# A minibinder for bacterial polyhydroxyalkanoic acid synthase

The binder covered a surface of polyhydroxyalkanoic acid synthase made of an early strand and loop, a hydrophobic stretch of strands and turns, and nearby helices bearing polar side chains. All structures and the effects of all sequence changes were computed, not measured.

Target sequence: MPAPTPLETIEREVWTTPEEFRHGLELAFPGRVAEHDGVLRVDGGEVAMEIELRSMTPRTIALLNLPRLKVSIRMTAGTLEQRAAMLTRMDLAMHRGGG

Starting binder, 75 residues: MSEEEKRKKYKEEFKEYLQALIELILRVASGDASTSIALQAMKEMEEYIKKHPGYIDDEERRFFKKFAEAFLKIL

Structure prediction before any mutation:
Amino acid sequence: MPAPTPLETIEREVWTTPEEFRHGLELAFPGRVAEHDGVLRVDGGEVAMEIELRSMTPRTIALLNLPRLKVSIRMTAGTLEQRAAMLTRMDLAMHRGGG
Amino acid sequence: MSEEEKRKKYKEEFKEYLQALIELILRVASGDASTSIALQAMKEMEEYIKKHPGYIDDEERRFFKKFAEAFLKIL
């Protein structure tokens, strides 16, 4: 069990739905995402994290409803370098839609 | 609602739509929004403009066209 290291707890506001976030997470970490009691657990081997999603009030303009999530990430294993790489992998999965 | 009030409401909503799309560009670039939500928002703005024919002038049409082109290049 690794001692506490930097990048232990991260809070983000992500404009997406819970289903889209889960989908992106599964794309980034195929077959390594499990959900228990509302907590998403991602097993990256030597690195791991637990994620809680909380829906925020959507931003509404006319017919447009932009969903917003508060994403709470707790890094539960891994070195600083491994944790940073895991977060980068997740971010790339969320970023890579177009292009 | 009078025609003048409708046009004013449309202009305010058009501005707010653009602000939301600009914020979405920045968030997608930093990993804080999904590309699918950003593309859906652009599509919905296109539909919104279509539902209000005659409320968009030539300057706004030209601006939105260039904005949409830049938006798609980021994604």
């Amino acid at each position: 069990m690794p001692a506490p290291t930097p990048l232990e707890t991260i809070e983000r506001e992500v404009w997406t739905t819970p289903e889209e976030f889960r989908h992106g997470l599964e794309l980034a970490f195929p077959g390594r995402v499990a959900e228990h009691d509302g907590v998403l657990r991602v097993d990256g081997g030597e690195v791991a994290m637990e994620i809680e999603l909380r829906s925020m009030t959507p931003r509404t303009i006319a017919l447009l409803n932009l969903p917003r999530l508060k994403v709470s990430i707790r890094m539960t294993a891994g070195t600083l370098e491994q944790r940073a790489a895991m977060l980068t992998r997740m971010d790339l999965a969320m970023h890579r839609g177009g292009g | 609602m009078s025609e003048e009030e409708k046009r004013k409401k449309y202009k305010e909503e058009f501005k707010e739509y653009l602000q939301a799309l600009i914020e979405l560009i920045l968030r997608v670039a930093s990993g804080d929004a999904s590309t699918s939500i950003a593309l859906q928002a652009m599509k919905e703005m296109e539909e919104y403009i279509k539902k209000h024919p005659g409320y968009i002038d030539d300057e706004e049409r030209r601006f939105f066209k260039k904005f949409a082109e830049a938006f798609l290049k980021i994604l």

The binder's first two helices and their connecting loop faced the target. Its loop residues D32 and S34 formed backbone hydrogen bonds with target W15, while the helices met target L64 and L66. Each step made replacements in the best binder so far, called the parent sequence.

## Step 1: A33V and L75R

The A33V and L75R variant was predicted to bind much worse, and no reliable complex emerged. Loop residue A33 had rested against target W15, whereas terminal L75 had no consistent contact. Branched valine may have crowded the loop, though losing the leucine could also have mattered. Neither was kept.

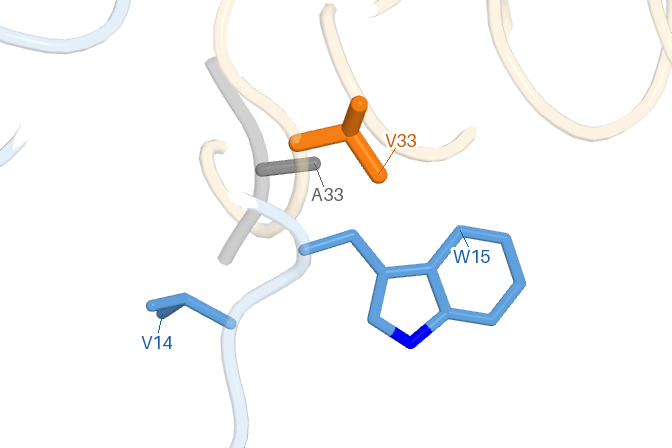
A33V beside target V14 and W15, with the old side chain gray, the new one orange and target residues blue. Each close-up shows one of several predicted models, with close polar atoms joined by dashes; some don't hold up in repeat predictions, and the text doesn't count them.

## Step 2: S30K

According to the prediction, S30K left the binder no better or worse at holding the target. Neither serine nor lysine made a lasting contact from this first-helix position, so the added charge apparently found no partner. S30 stayed.

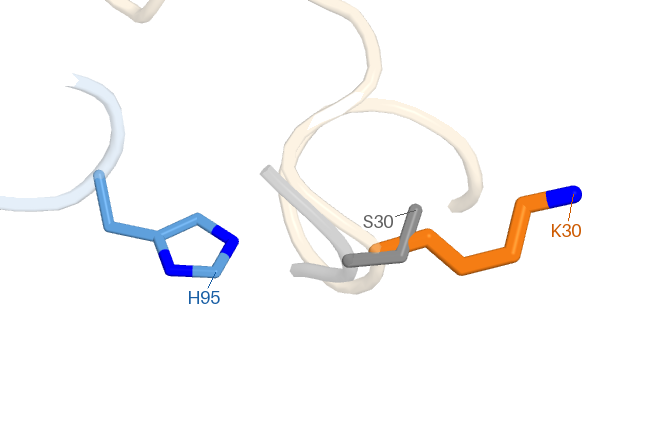
S30K near target H95.

## Step 3: D32R and I37V

The modelled interface with D32R and I37V was better than the parent's. R32 preserved the backbone hydrogen bond to target W15, added a salt bridge to target D91, and lay against target R12 despite their like charges. In the second helix, V37 still touched target P67 but gave up target T16. The salt bridge was a plausible source of the gain, although neither replacement was tested alone. Both entered the parent sequence.

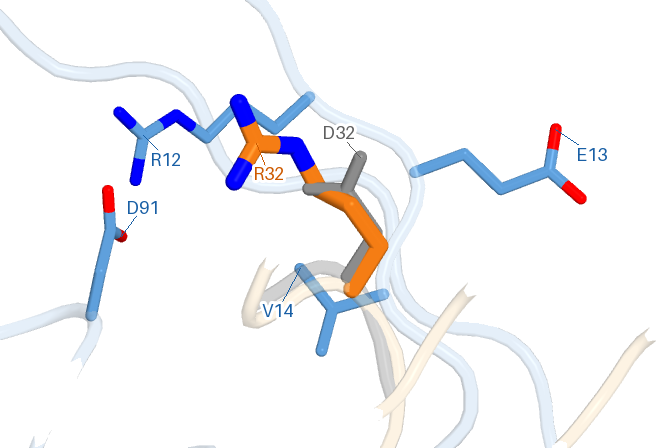
D32R with target R12, E13, V14 and D91.

## Step 4: E16A

The E16A variant was expected to bind about as well as its parent. The first-helix glutamate had leaned on target I61, which alanine only grazed, suggesting that this contact contributed little. E16 remained.

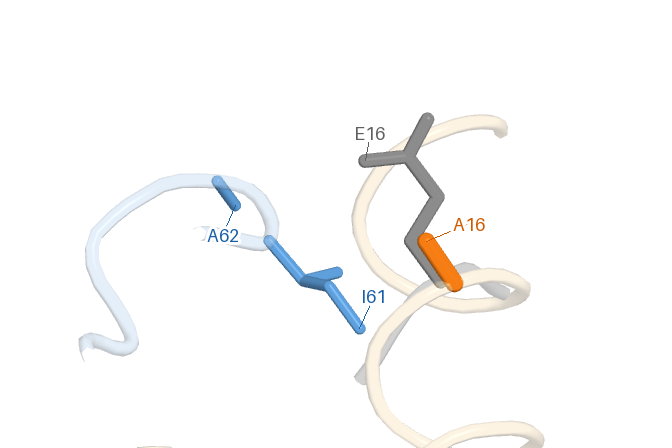
E16A beside target I61 and A62.

## Step 5: A20L

In the prediction, A20L made the binder better at holding the target. Alanine, in the first helix, had scarcely reached target I61 and L64. Leucine nestled against target W15, I61 and L66, probably filling an underused hydrophobic space. Binder V37 and Q40 also gained packing, while binder E23 lost its salt bridge to target R59. L20 was carried forward.

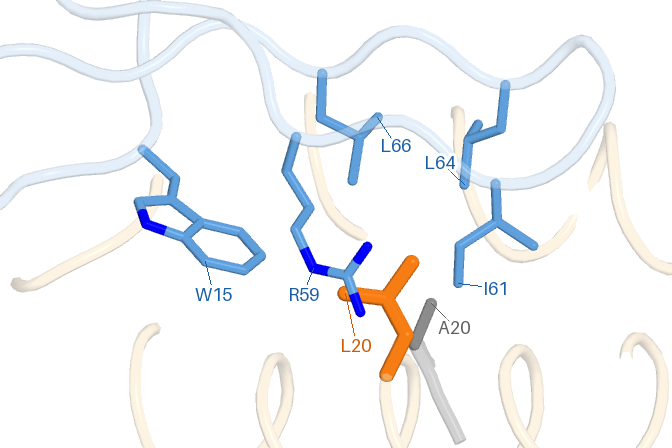
A20L among target W15, R59, I61, L64 and L66.

## Step 6: A41V

With A41V, the computed interface was about equal to the parent's. Alanine in the second helix had touched target L64 and L66; valine touched only L66. Binder E23 regained its salt bridge as binder R27 lost one to target E13. The extra bulk seemed merely to rearrange contacts, and A41 stayed.

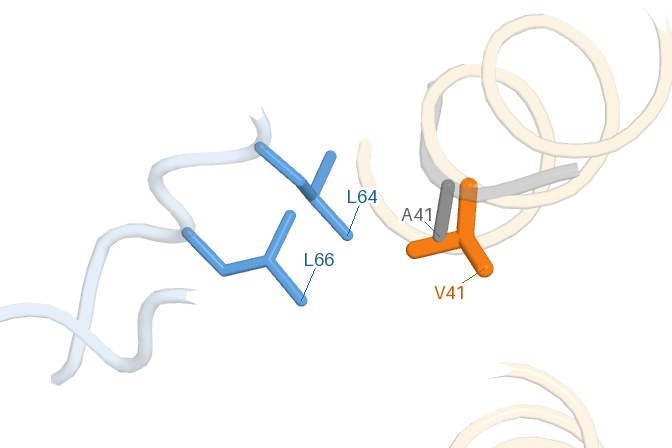
A41V beside target L64 and L66.

## Step 7: E16M

The E16M variant was predicted to bind about equally well. Methionine lay against target I61 just as glutamate had, so a more hydrophobic side chain offered no evident advantage. It was not adopted.

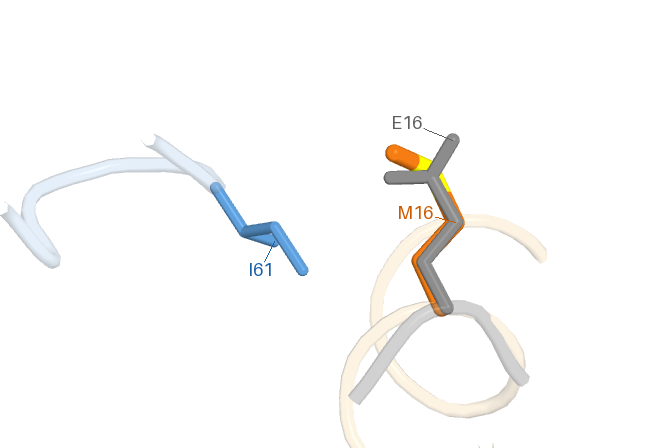
E16M beside target I61.

## Step 8: T35Y

According to the prediction, T35Y did little to the binder's hold. Threonine, at the start of the second helix, had touched target G98. Tyrosine only brushed target R96, apparently finding no pocket for its ring, and binder A33 lost contact with target W15. T35 remained.

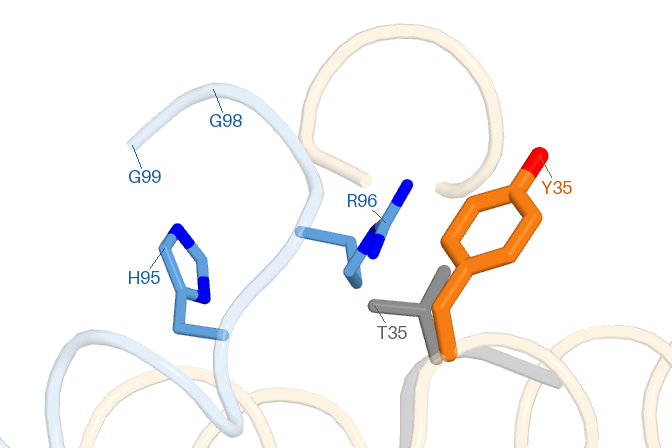
T35Y near target H95, R96, G98 and G99.

## Step 9: E23W and S34I

The modelled outcome for E23W with S34I was far worse than for the parent sequence, with no dependable binding arrangement. First-helix E23 had packed against target W15, and loop residue S34 had hydrogen-bonded to that residue's backbone and to target E20. Tryptophan may have been too bulky, and isoleucine had no hydroxyl to offer the glutamate. Either could have been responsible, and both were discarded.

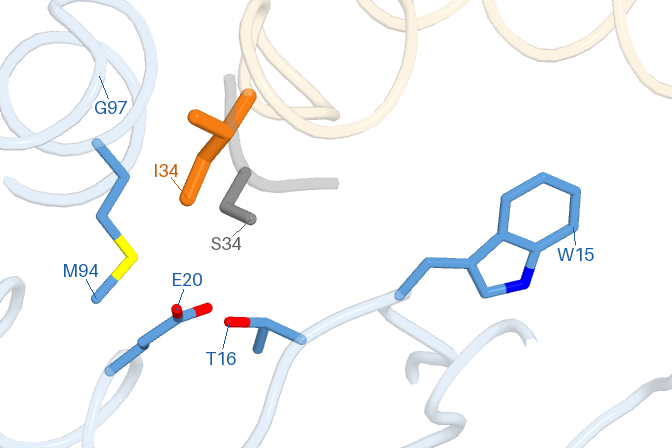
S34I with target W15, T16, E20 and M94.

## Step 10: Y17K

The Y17K variant was expected to bind worse. Tyrosine in the first helix had covered target I61 and L64, whereas lysine turned to target A62, touching it and hydrogen-bonding to its backbone. That bond may not have repaid the cost of placing a charge beside hydrophobic residues. The parent sequence was unchanged.

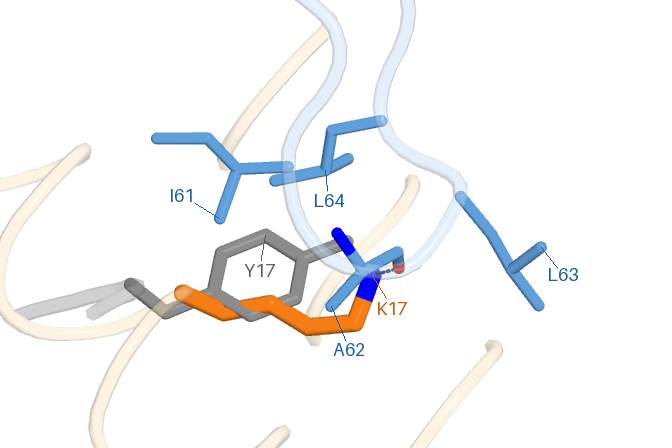
Y17K beside target I61, A62, L63 and L64.

## Step 11: E13Q and E16R

Together, E13Q and E16R left the predicted hold about the same. In the binder's first helix, Q13 sat more closely against target A62 than glutamate had, while R16 largely withdrew from target I61. Charge seemed unimportant along this edge, and neither replacement was kept.

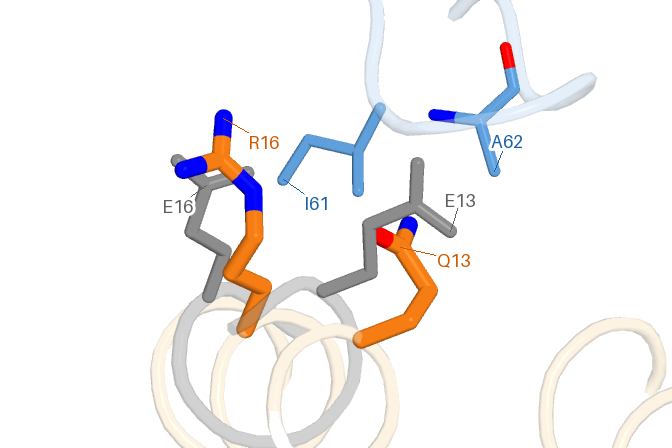
E13Q and E16R near target I61 and A62.

## Step 12: R32D and S34L

The computed interface with R32D and S34L was far worse than the parent's. Both positions kept their backbone bonds to target W15. However, D32 lost the contacts with target D91 and R12, and L34 exchanged the hydrogen bond to target E20 for packing against target T16. The backbone pairing evidently needed side-chain support, though the two losses could not be separated. R32 and S34 stayed.

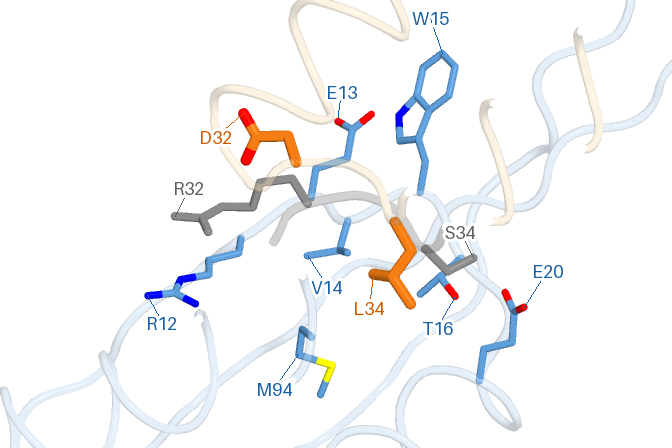
S34L and R32D with target R12, W15, T16 and E20.

## Step 13: Y17V

The Y17V variant was predicted to bind better. Valine only skimmed target I61, A62 and L64, but binder L20 now also reached target R59 and L64, while binder V37 and Q40 lost some packing. A small, uncharged side chain may have let the first helix settle without the cost of lysine's charge. The salt bridge from binder E23 to target R59 returned, but it had also returned with Y17K and so could not explain the gain alone. V17 joined the parent sequence.

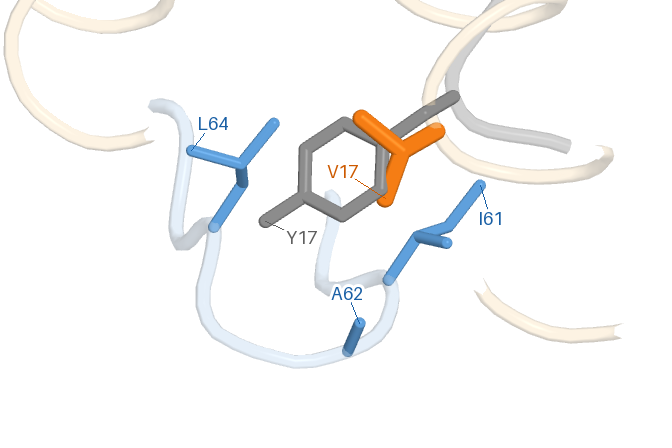
Y17V beside target I61, A62 and L64.

## Step 14: E12K and A29K

According to the prediction, E12K with A29K made the hold neither better nor worse. Both lay in the first helix, where position 12 stayed clear of the target. K29 gained contact with target H95, but binder V28 lost its backbone hydrogen bond to that histidine, perhaps an even trade. Neither was retained.

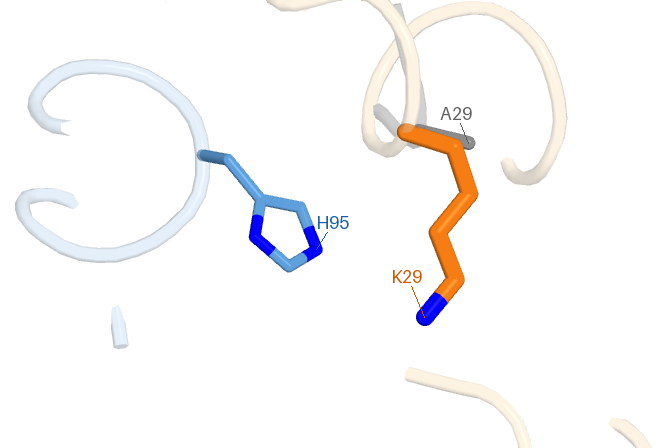
A29K beside target H95.

## Step 15: R27Q and E44F

The modelled interface with R27Q and E44F was much worse than the parent's. First-helix R27 had packed against target W15 and held target E13 by a salt bridge and a hydrogen bond to its backbone; glutamine did none of this. Second-helix F44 covered target L63 and L64 more fully than glutamate, but binder L20 and L24 lost packing. Losing the arginine was a likely cause, though phenylalanine might also have displaced the helices. Both were dropped.

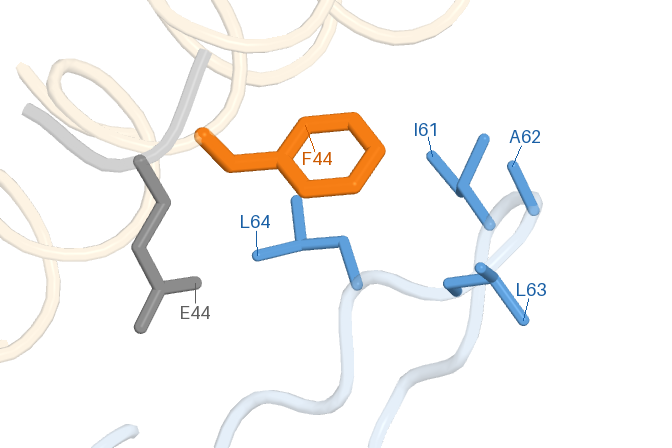
E44F beside target I61, A62, L63 and L64.

## Step 16: M45V and E47R

The M45V and E47R variant was expected to bind about as well. In the second helix, V45 kept methionine's contact with target L64 but no longer reached target L63, while position 47 remained away from the target. This margin seemed tolerant, and the parent sequence stood.

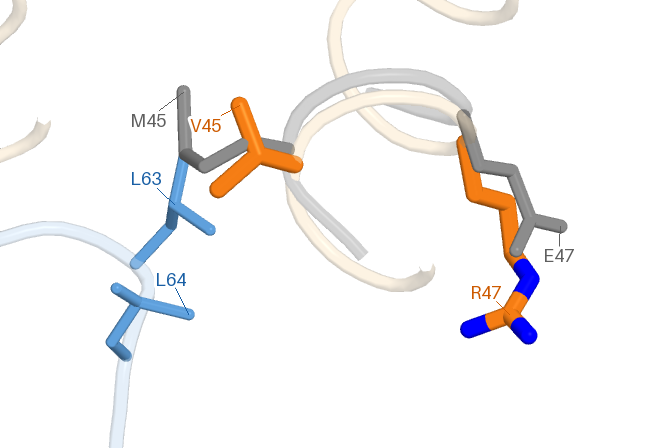
M45V and E47R near target L63 and L64.

## Step 17: V28F

In the prediction, V28F made the binder worse at holding the target. Valine, late in the first helix, had packed against target H95 and bonded to it through the backbone. Phenylalanine hardly touched it, and binder L24, A33 and A41 also lost contacts, suggesting that the ring disturbed the wider fit. V28 stayed.

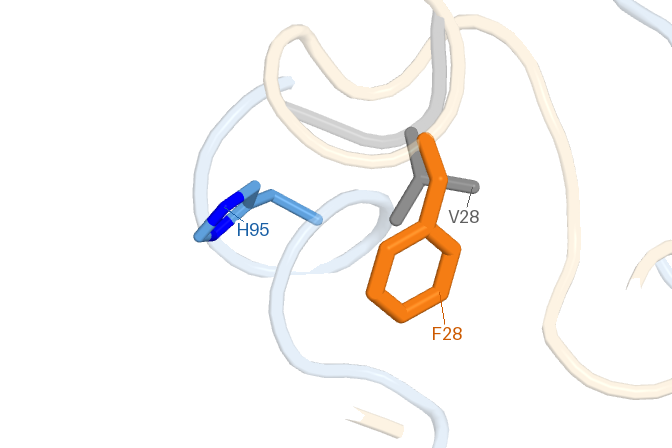
V28F beside target H95.

## The resulting design

The best design carried Y17V, A20L, D32R and I37V. It was predicted to bind far better than the starting binder, with a confidently modelled interface.

Final sequence: MSEEEKRKKYKEEFKEVLQLLIELILRVASGRASTSVALQAMKEMEEYIKKHPGYIDDEERRFFKKFAEAFLKIL

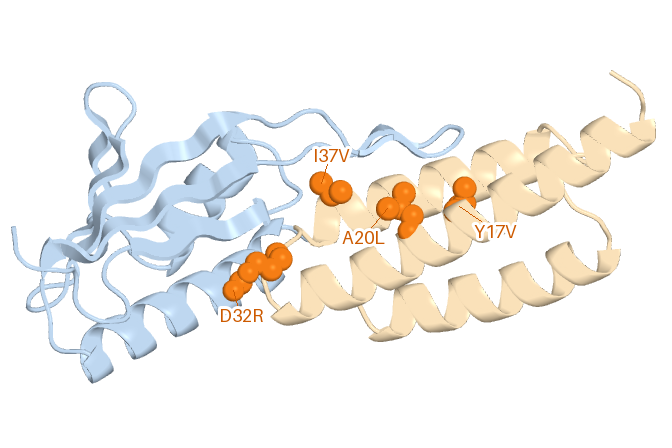
The final complex, with the target pale blue, the binder pale orange and side chains that differ from the start as orange spheres.

## What this target wants from a binder

The predictions favored hydrophobic coverage of target W15, I61, L64 and L66, supplied by binder L20 and L24. They preferred valine to tyrosine or lysine at binder position 17, and valine to phenylalanine at 28.

Around this core, the favored design paired binder backbone positions 32 and 34 with target W15. Binder R27 engaged target E13, binder R32 reached target D91, and the small, polar binder S34 bonded to target E20. These side chains, along with binder A33, look worth preserving, although the evidence came from paired replacements.

The replacements tried at binder positions 12, 13, 16, 29, 30, 35, 41, 45 and 47 made little predicted difference. The predictions argued mainly against crowding the loop or position 28, placing lysine beside the hydrophobic patch at 17, and trading polar anchors for extra hydrophobic bulk.